The target is a glutathione S-transferase from Pseudomonadota.

Target sequence: MSTPTTPILFYYAPNACSLAAHIVLRETGLDFEPVRIDLATRRTEGGEDYAAIHAKGYVPALVLEDGRLLSENTALLDWLSQRTAPLRPTGDWARTRQLELLSFLSTQLHKPFVRLFFEEDAAQRRALVEELGGRFDWLTRQLGASQYLLDDRYGVADALLYVLLRWAMMLELPLAPALRAHGARIEARPASRAALAREGLEPVWAG

Starting nanobody, numbered sequentially along its chain: QVQLVESGGGLVQPGRSLRLSCAASGYIAKINPMAWYRQAPGKQRELVASITVKGRADYADSVKGRFTISRDNGKNTVYLQMNSLKPEDTAVYYCNVMGFPYWGQGTQVTVSS

Computed backbone of the complex, before any changes:
């Protein structure tokens, strides 16, 4: 007689970059249980010590059905992209291009956003806003007339970009019309709406 | 650095009310839910109430119907109206921008006869 296995456990904090992985999980259709982390107290919503689950204490993290822990947003997103055919890049080169996009979004946009969130000096805040603006201008040119970042198909990099665009909208940063349209397109997807609702977040566009 | 300044605590009799305020700095306060936590002596800090940027509130069961959280986004300020106070509500109250481990000094609330 076999014992029931636990579902995939997905550890997140509301409105953190983990929202990208949350959206993608729902796009895959995998069975998973989202577990909210209060990073201020480092406890799960069930009261468990999160450091006992993931020593670094960051989100997102997955505990797979076999107990293996997977952390780091870029790694999680790549792993998830292989779980269902609609998300899977077509061939090795496309998967490498996906990693390139995820790396760019993480290091060149996400990291400056985090610095901006906590920067108190007005001149340095203006410099960070200008830096983000330049990176968004570059993405606008890369997107061109396409609806999605890679091969004009929805992929995991689009979910990560959406989270960054959501933050930009909430801070009222300038965005080109093509990026605003991209953010609206991603937000309108059922998986995106379900992730926002579960995290207690409001949509920014069609809401 | 995020600065959080709580105020409005005091010593009150059971059944009375207090209104707490918290001013927060930083852009993170503009985009994340804000919350009130409390910590009684010898206990872990616990979530009391939270409120989203658009004003949707959630409450711990122990305070539901008695406490009301609100926020003024123009002032980056969150409030906690505490009615029908009980001795069990005695604690230091802290505000927080949810998801980040930045704490102010807190404000003491003492409910005793």
């Amino acid at each position: 007689m076999s014992t029931p296995t636990t579902p995939i456990l997905f550890y997140y904090a509301p409105n953190a970059c983990s929202l990208a992985a949350h959206i993608v999980l729902r796009e895959t259709g995998l069975d998973f249980e989202p577990v909210r982390i209060d990073l201020a107290t480092r406890r799960t919503e069930g009261g468990e010590d999160y450091a006992a689950i993931h020593a670094k204490g960051y989100v997102p993290a997955l505990v797979l059905e076999d107990g293996r822990l997977l952390s780091e947003n870029t790694a999680l997103l790549d792993w998830l992209s292989q779980r269902t055919a609609p998300l899977r890049p077509t061939g090795d080169w496309a998967r490498t291009r996906q990693l390139e996009l995820l790396s760019f979004l993480s290091t060149q946009l996400h990291k400056p956003f985090v610095r901006l969130f906590f920067e108190e000096d007005a001149a340095q805040r203006r410099a960070l806003v200008e830096e983000l603006g330049g990176r968004f201008d570059w993405l606008t040119r890369q997107l061109g007339a396409s609806q999605y970042l890679l091969d004009d198909r929805y992929g995991v990099a689009d979910a990560l970009l959406y989270v960054l665009l959501r933050w930009a909208m909430m801070l009222e940063l300038p965005l080109a019309p093509a990026l605003r349209a991209h953010g609206a397109r991603i937000e309108a997807r059922p998986a995106s709406r379900a992730a926002l609702a579960r995290e207690g977040l409001e949509p920014v566009w069609a809401g | 650095q995020v600065q959080l300044v709580e105020s409005g605590g005091g010593l009150v009799q059971p059944g009375r009310s207090l209104r707490l305020s918290c001013a927060a700095s930083g852009y993170i306060a503009k985009i994340n839910p804000m919350a009130w936590y409390r910590q009684a002596p010898g206990k872990q800090r616990e979530l009391v109430a939270s409120i989203t940027v658009k004003g949707r509130a959630d409450y711990a069961d122990s305070v539901k119907g008695r406490f009301t959280i609100s926020r003024d986004n123009g002032k980056n300020t969150v409030y906690l109206q505490m009615n029908s106070l009980k001795p069990e509500d005695t604690a230091v109250y802290y505000c927080n921008v949810m998801g980040f481990p930045y704490w102010g000094q807190g404000t003491q609330v003492t409910v005793s006869s």

Every structure and binding effect described here is a computed prediction, and none of these binders has been made or tested.

Problem: Would the binder be predicted to bind better or worse with tryptophan in place of Tyr102, in CDR3?

Solution: Worse, apparently. Tyr102 rests against the target's Phe118, whereas the tryptophan variant cannot be placed on the target with confidence. The larger ring may be hard to accommodate, but there are no reliable contacts to confirm that. The starting design remains the current lead.

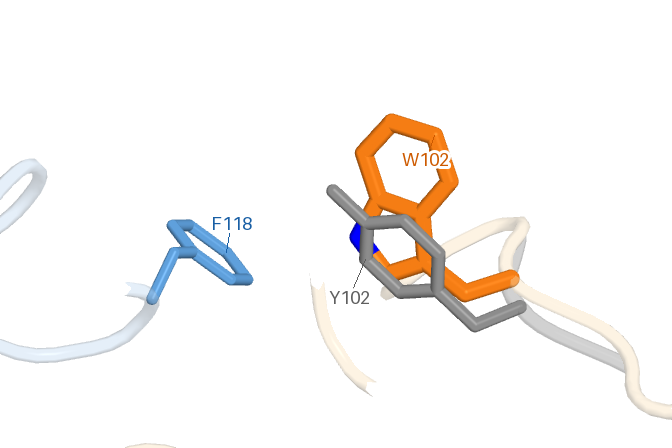
Tryptophan in place of Tyr102 beside the target's Phe118, with the old side chain gray, the new one orange and target residues blue. These views use one predicted model apiece and draw its polar contacts as dashes; the discussion ignores those that don't recur across predictions.

Problem: Can you tell me whether predicted binding gets worse or better with lysine in place of Phe100, also in CDR3?

Solution: Worse, most likely. Phe100 lies against the target's Phe118. Lysine gives that up and hydrogen-bonds to the backbone of the target's Pro14. The binder's Gly99 gains a backbone bond to the target's Leu39, while framework contacts with the target's Arg43 loosen. The new polar bonds seem not to repay the lost aromatic contact, and Phe100 stays.

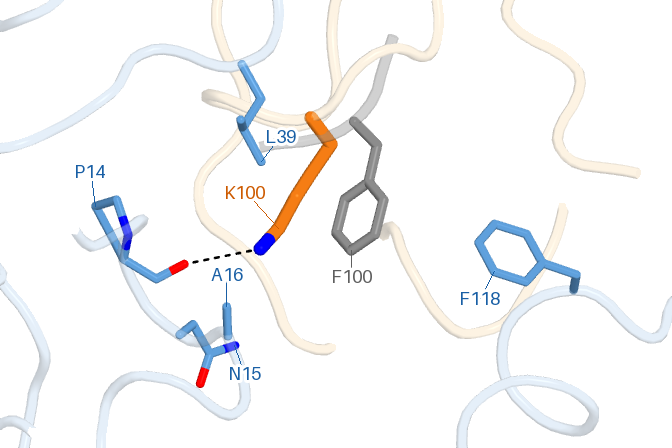
Lysine in place of Phe100, with the target's Pro14, Leu39 and Phe118.

Problem: What impact does leucine in place of Ile31, in CDR1, have on modelled binding strength?

Solution: Modelled binding strength decreases sharply. Ile31 sits against a hydrophobic patch on the target's helices, formed by Phe117, Trp167, Met170 and Leu171, and its backbone hydrogen-bonds to the target's Asn15. With leucine, no dependable binding arrangement emerges. The two side chains are the same size but branch differently, which suggests that shape matters here. Ile31 is kept.

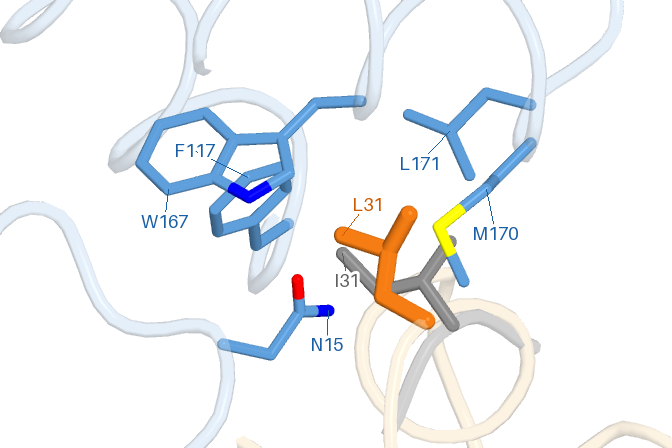
Leucine in place of Ile31, with the target's Asn15, Phe117, Trp167, Met170 and Leu171.

Problem: Should we expect better or worse binding with lysine in place of Tyr27, in CDR1?

Solution: Worse, by the prediction. Tyr27 touches the target's Leu116, Phe117, Arg125 and Leu171, and makes a backbone-to-backbone hydrogen bond with Phe117. Lysine loses both that bond and the Leu116 contact, and it brings a positive charge close to Arg125. Poorer packing and repulsion probably both contribute, so tyrosine stays.

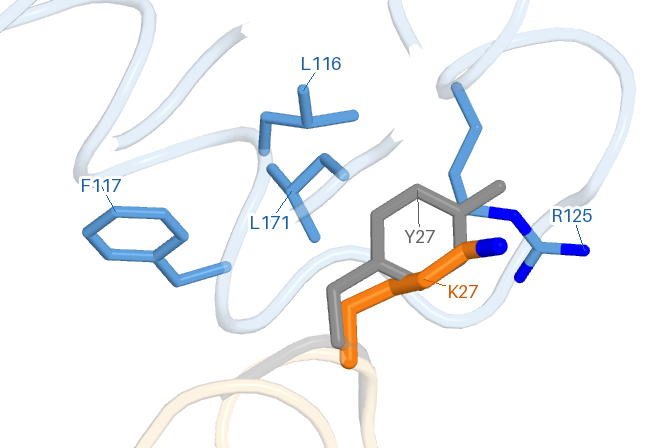
Lysine in place of Tyr27, with the target's Leu116, Phe117, Arg125 and Leu171.

Problem: Does computed binding get worse or better with tyrosine in place of Pro33, in CDR1?

Solution: Better, most likely. Pro33 has no lasting contact with the target, but tyrosine reaches the target's Pro14, and aromatic rings often stack well on proline. The binder's Val2, Gln3 and Ser25 also engage the target's Glu120, although a few contacts elsewhere are lost. The gain may therefore reflect both new packing and a small repositioning. This variant becomes the current lead.

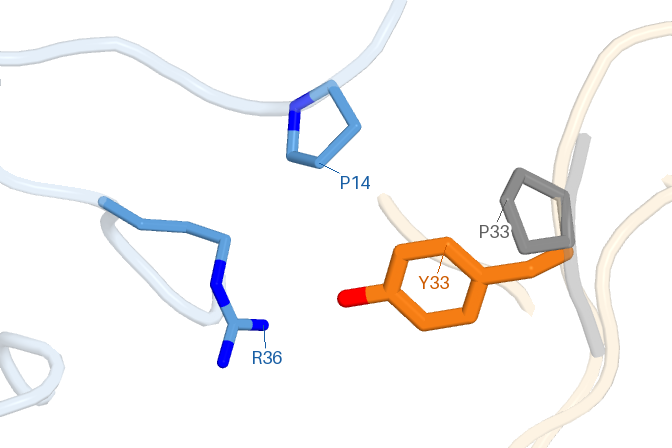
Tyrosine in place of Pro33, with the target's Pro14 and Arg36.

Problem: How does asparagine in place of Asp58, in CDR2, affect predicted binding strength?

Solution: Predicted binding strength decreases. The edit removes a negative charge, but neither side chain keeps a steady hold on the target, so the contacts do not explain the result. The current lead retains Asp58.

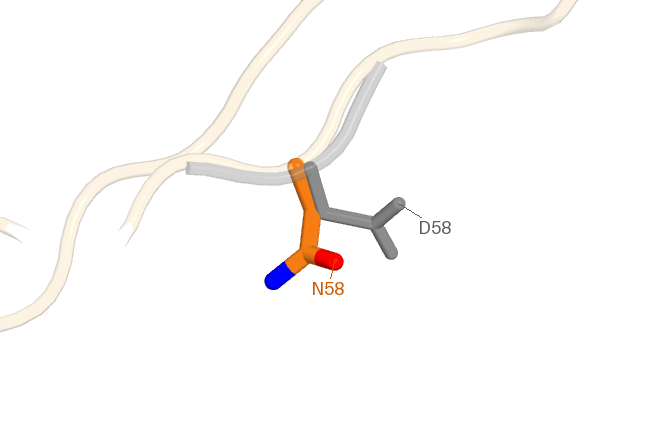
Asparagine in place of Asp58, with no target residue near enough to be drawn.

Problem: Would modelled binding be better or worse with proline in place of Gly99, in CDR3?

Solution: Much worse, apparently. Gly99 only grazes the target's Leu39 and Phe118. Proline contacts the target's Ala13 and Leu39 and forms a backbone bond with Ala40. Elsewhere, however, the binder's Val2, Asn32 and Asn96 lose their holds on the target's Glu120, Pro14 and Ala40, respectively. A rigid residue may reshape the loop at a cost that outweighs its local gains. Glycine stays.

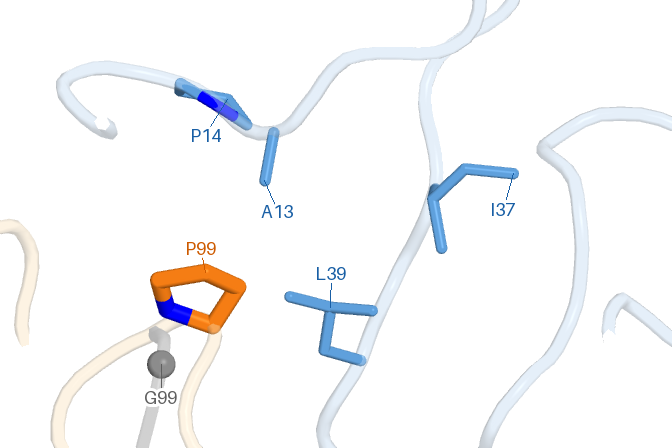
Proline in place of Gly99, with the target's Ala13, Pro14, Ile37 and Leu39.

Problem: Can you say whether predicted binding gets worse or better with leucine in place of Tyr33 and serine in place of Asn96, in CDR3?

Solution: Far worse, most likely. Tyr33 packs against the target's Pro14 and Asn96 against its Ala40, and the smaller replacements hardly reach those partners. Contacts between the binder's framework and the target's Glu120 also disappear. Either edit, or both, could be responsible, and neither is carried forward.

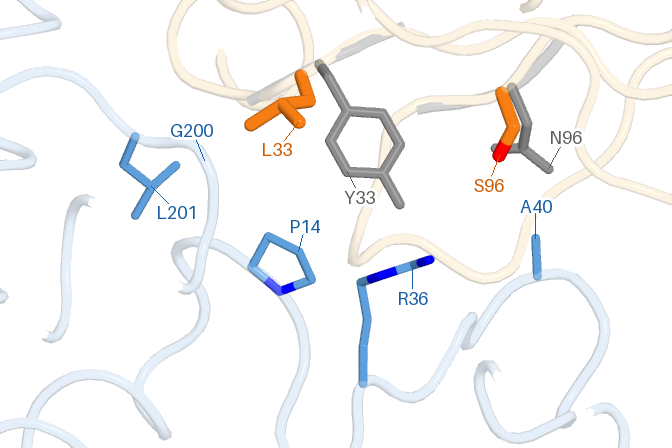
Leucine in place of Tyr33 and serine in place of Asn96, with the target's Pro14, Ala40 and Leu201.

Problem: What happens to computed binding strength with aspartate in place of Asn96 and isoleucine in place of Phe100?

Solution: Computed binding strength falls steeply. Aspartate loses the contact with the target's Ala40, while isoleucine leaves Phe118 and merely brushes Ala40. New hydrogen bonds elsewhere evidently do not compensate. Both replacements of Phe100 have now given up that aromatic partner, though this trial cannot divide the blame between its edits. The current lead is unchanged.

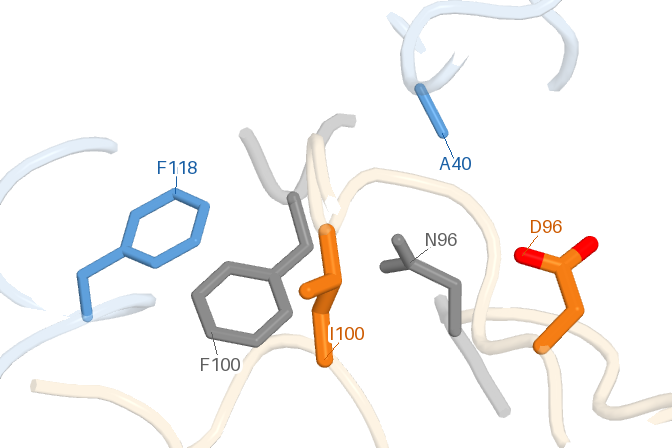
Aspartate in place of Asn96 and isoleucine in place of Phe100, with the target's Ala40 and Phe118.

Problem: Would the binder be expected to bind better or worse with threonine in place of Ile31?

Solution: Worse, it appears. Threonine keeps the backbone bond to the target's Asn15 and still touches Phe117, Met170 and Leu171, but it no longer reaches Trp167. It branches as isoleucine does, yet is shorter and carries a hydroxyl, so it probably covers this greasy patch less well. Isoleucine stays.

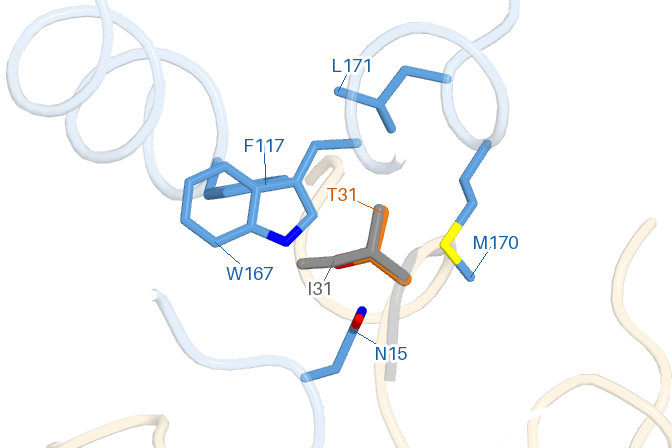
Threonine in place of Ile31, with the target's Asn15, Phe117, Trp167, Met170 and Leu171.

Problem: Does predicted binding get worse or better with leucine in place of Asn32, in CDR1?

Solution: Much worse, most likely. In the current lead, Asn32 hydrogen-bonds to the backbone of the target's Pro14. Leucine's side chain cannot make that bond and only leans on the target's Asn15, while the binder's Tyr37 and Asn96 lose contact with the target's Ala40. A polar bond seems to have been traded for too little packing, and the edit is dropped.

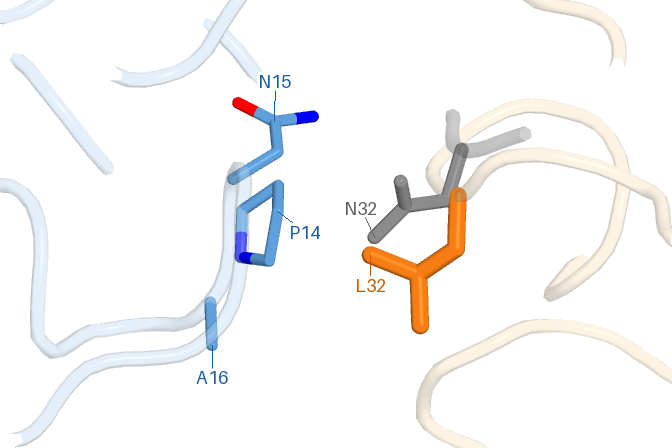
Leucine in place of Asn32, with the target's Pro14, Asn15 and Ala16.

Problem: What is the impact on modelled binding strength of methionine in place of Asn32 together with asparagine in place of Lys54, in CDR2?

Solution: Modelled binding strength increases. Methionine also forfeits the bond to the target's Pro14, but its long, flexible chain reaches beyond Asn15 to Ala16, Phe117 and Trp167, which leucine did not. Lys54 simply lies against the target's Glu202, whereas asparagine also touches Leu201 and hydrogen-bonds to the Glu202 backbone. The binder's Tyr33 gains bonds to the target's Asp38 and the Leu39 backbone. Neither edit can be credited alone, and both enter the current lead.

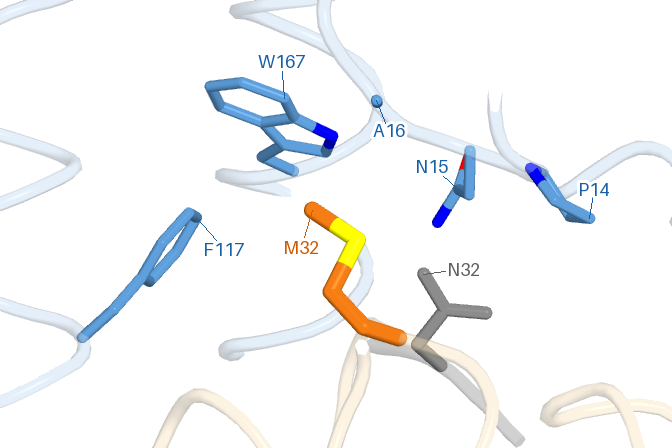
Methionine in place of Asn32, with the target's Pro14, Asn15, Ala16, Phe117 and Trp167.

Problem: Would computed binding be better or worse with lysine in place of Ile28, in CDR1?

Solution: Far worse, apparently. Ile28 nestles against the target's Phe117 and Phe118 and shares a backbone hydrogen bond with Phe117. The lysine variant has no trustworthy position on the target. A charged side chain is plausibly a poor substitute on this nonpolar surface, and Ile28 remains.

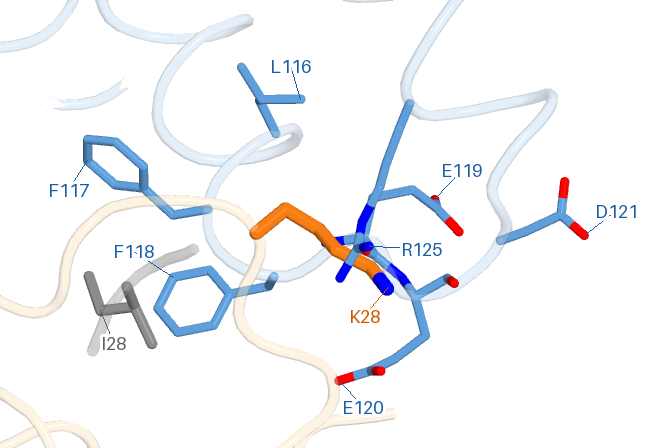
Lysine in place of Ile28, laid onto the earlier design's pose, with target residues including Phe117 and Phe118.

Problem: Can you tell me whether predicted binding gets worse or better with methionine in place of Ser50, in CDR2?

Solution: Better, most likely. Serine scarcely reaches the target's Arg36, while methionine packs against both Arg36 and Pro14. The longer side chain appears to fill spare room, enough to outweigh the binder's Asp58 now lying near the like-charged Glu45 of the target. Met50 joins the current lead.

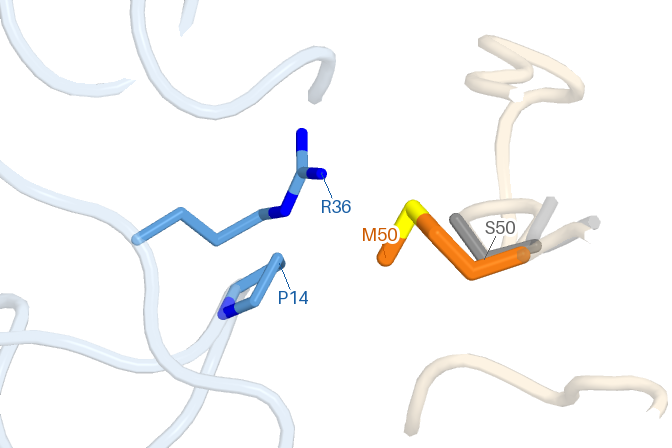
Methionine in place of Ser50, with the target's Pro14 and Arg36.

Problem: How does expected binding strength respond to valine in place of Ile31 and lysine in place of Asn54?

Solution: Expected binding strength decreases greatly. Valine, a carbon shorter than isoleucine, loses the target's Met170. Lysine still touches the target's Glu202 but gives up Leu201 and the backbone hydrogen bond. The binder's Met32 also slips off the target's Phe117. Both sites look less well fitted, but their shares of the loss cannot be separated. Neither edit is kept.

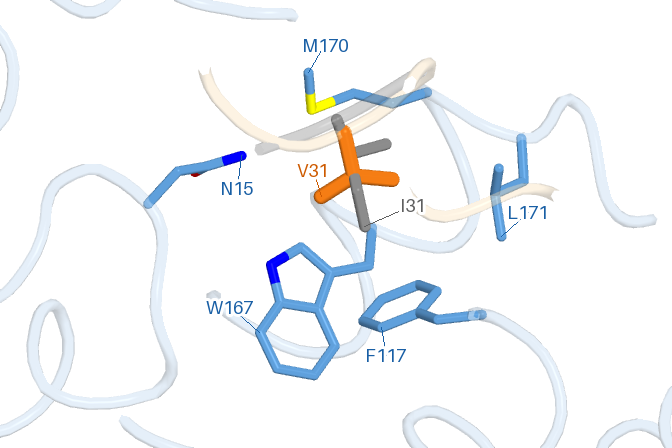
Valine in place of Ile31, with the target's Asn15, Phe117, Trp167, Met170 and Leu171.

Problem: Would the binder be predicted to bind better or worse with leucine in place of Gly26, in CDR1, and arginine in place of Asn54?

Solution: Much worse, it seems. Gly26 hydrogen-bonds through its backbone to the target's Glu120, and leucine exchanges this for packing against Phe118 and Glu120. Arginine, like lysine, keeps only the contact with the target's Glu202. This trial alone cannot tell which edit does the harm, and the current lead stands.

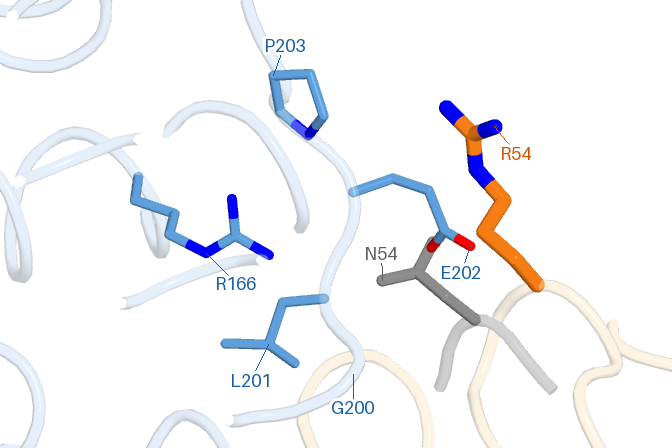
Arginine in place of Asn54, with the target's Arg166 and Gly200 through Pro203.

Problem: Does modelled binding get worse or better with arginine in place of Asn54 as the only edit?

Solution: Far worse, most likely. Arginine again loses the target's Leu201 and the bond to the Glu202 backbone, and it forms no salt bridge in return. The binder's Met32 also lets go of the target's Phe117 and Trp167. This edit is enough for a large loss, so the previous trial says little about Leu26. The target's loop seems to suit a short hydrogen-bonding side chain better than a long positive one, and Asn54 stays.

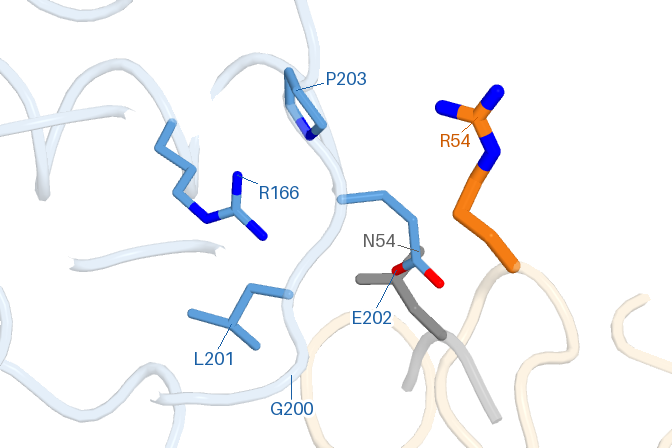
Arginine in place of Asn54, with the target's Arg166, Leu201 and Glu202.

Problem: What impact does glutamate in place of Asp58 have on predicted binding strength?

Solution: Predicted binding strength decreases. In the current lead, Asp58 packs against the target's Arg36 and forms a salt bridge with it. Glutamate keeps the bridge, and the nearby like charge of the target's Glu45, but loses the packing. The binder's Thr52 also parts from the target's Pro14. With the charge unchanged, the extra length is the likely problem. Aspartate is retained.

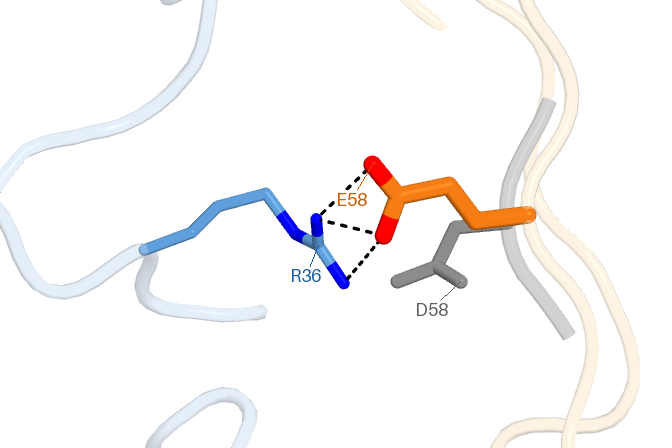
Glutamate in place of Asp58, with the target's Arg36.

The best design overall carries methionine in place of Asn32, tyrosine in place of Pro33, methionine in place of Ser50 and asparagine in place of Lys54. It is predicted to bind far better than the starting nanobody, and its interface is modelled with confidence.

Final sequence: QVQLVESGGGLVQPGRSLRLSCAASGYIAKIMYMAWYRQAPGKQRELVAMITVNGRADYADSVKGRFTISRDNGKNTVYLQMNSLKPEDTAVYYCNVMGFPYWGQGTQVTVSS

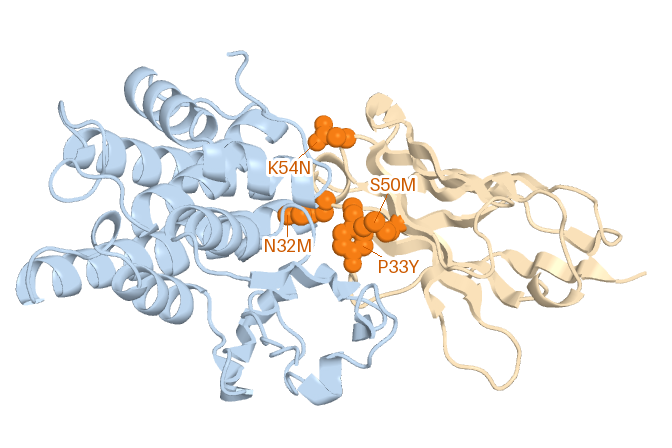
The whole final complex, with the target pale blue, the binder pale orange and the side chains that differ from the start as orange spheres.

What, then, does this target want from a binder? The predictions favor close nonpolar cover of its helical surface around Phe117, Phe118, Trp167, Met170 and Leu171. The binder supplies this with aromatic rings at positions 27 and 100, isoleucines at 28 and 31, and a flexible methionine at 32. Around the target's Pro14 and Arg36, they favor side chains large enough to make contact, namely the binder's Tyr33 and Met50. Short polar residues suit the neighboring sites, with the binder's Asn54 bonding to the backbone of the target's Glu202 and its Asp58 pairing with the target's Arg36.

On the binder, the predictions argue against lysine at 27, 28 or 100, a smaller or differently branched residue at 31, leucine at 32, arginine at 54, proline at 99 and tryptophan at 102. Even conservative swaps fare worse at 31 and 58, so the computed preference is for the particular length and shape of a side chain as well as its chemistry.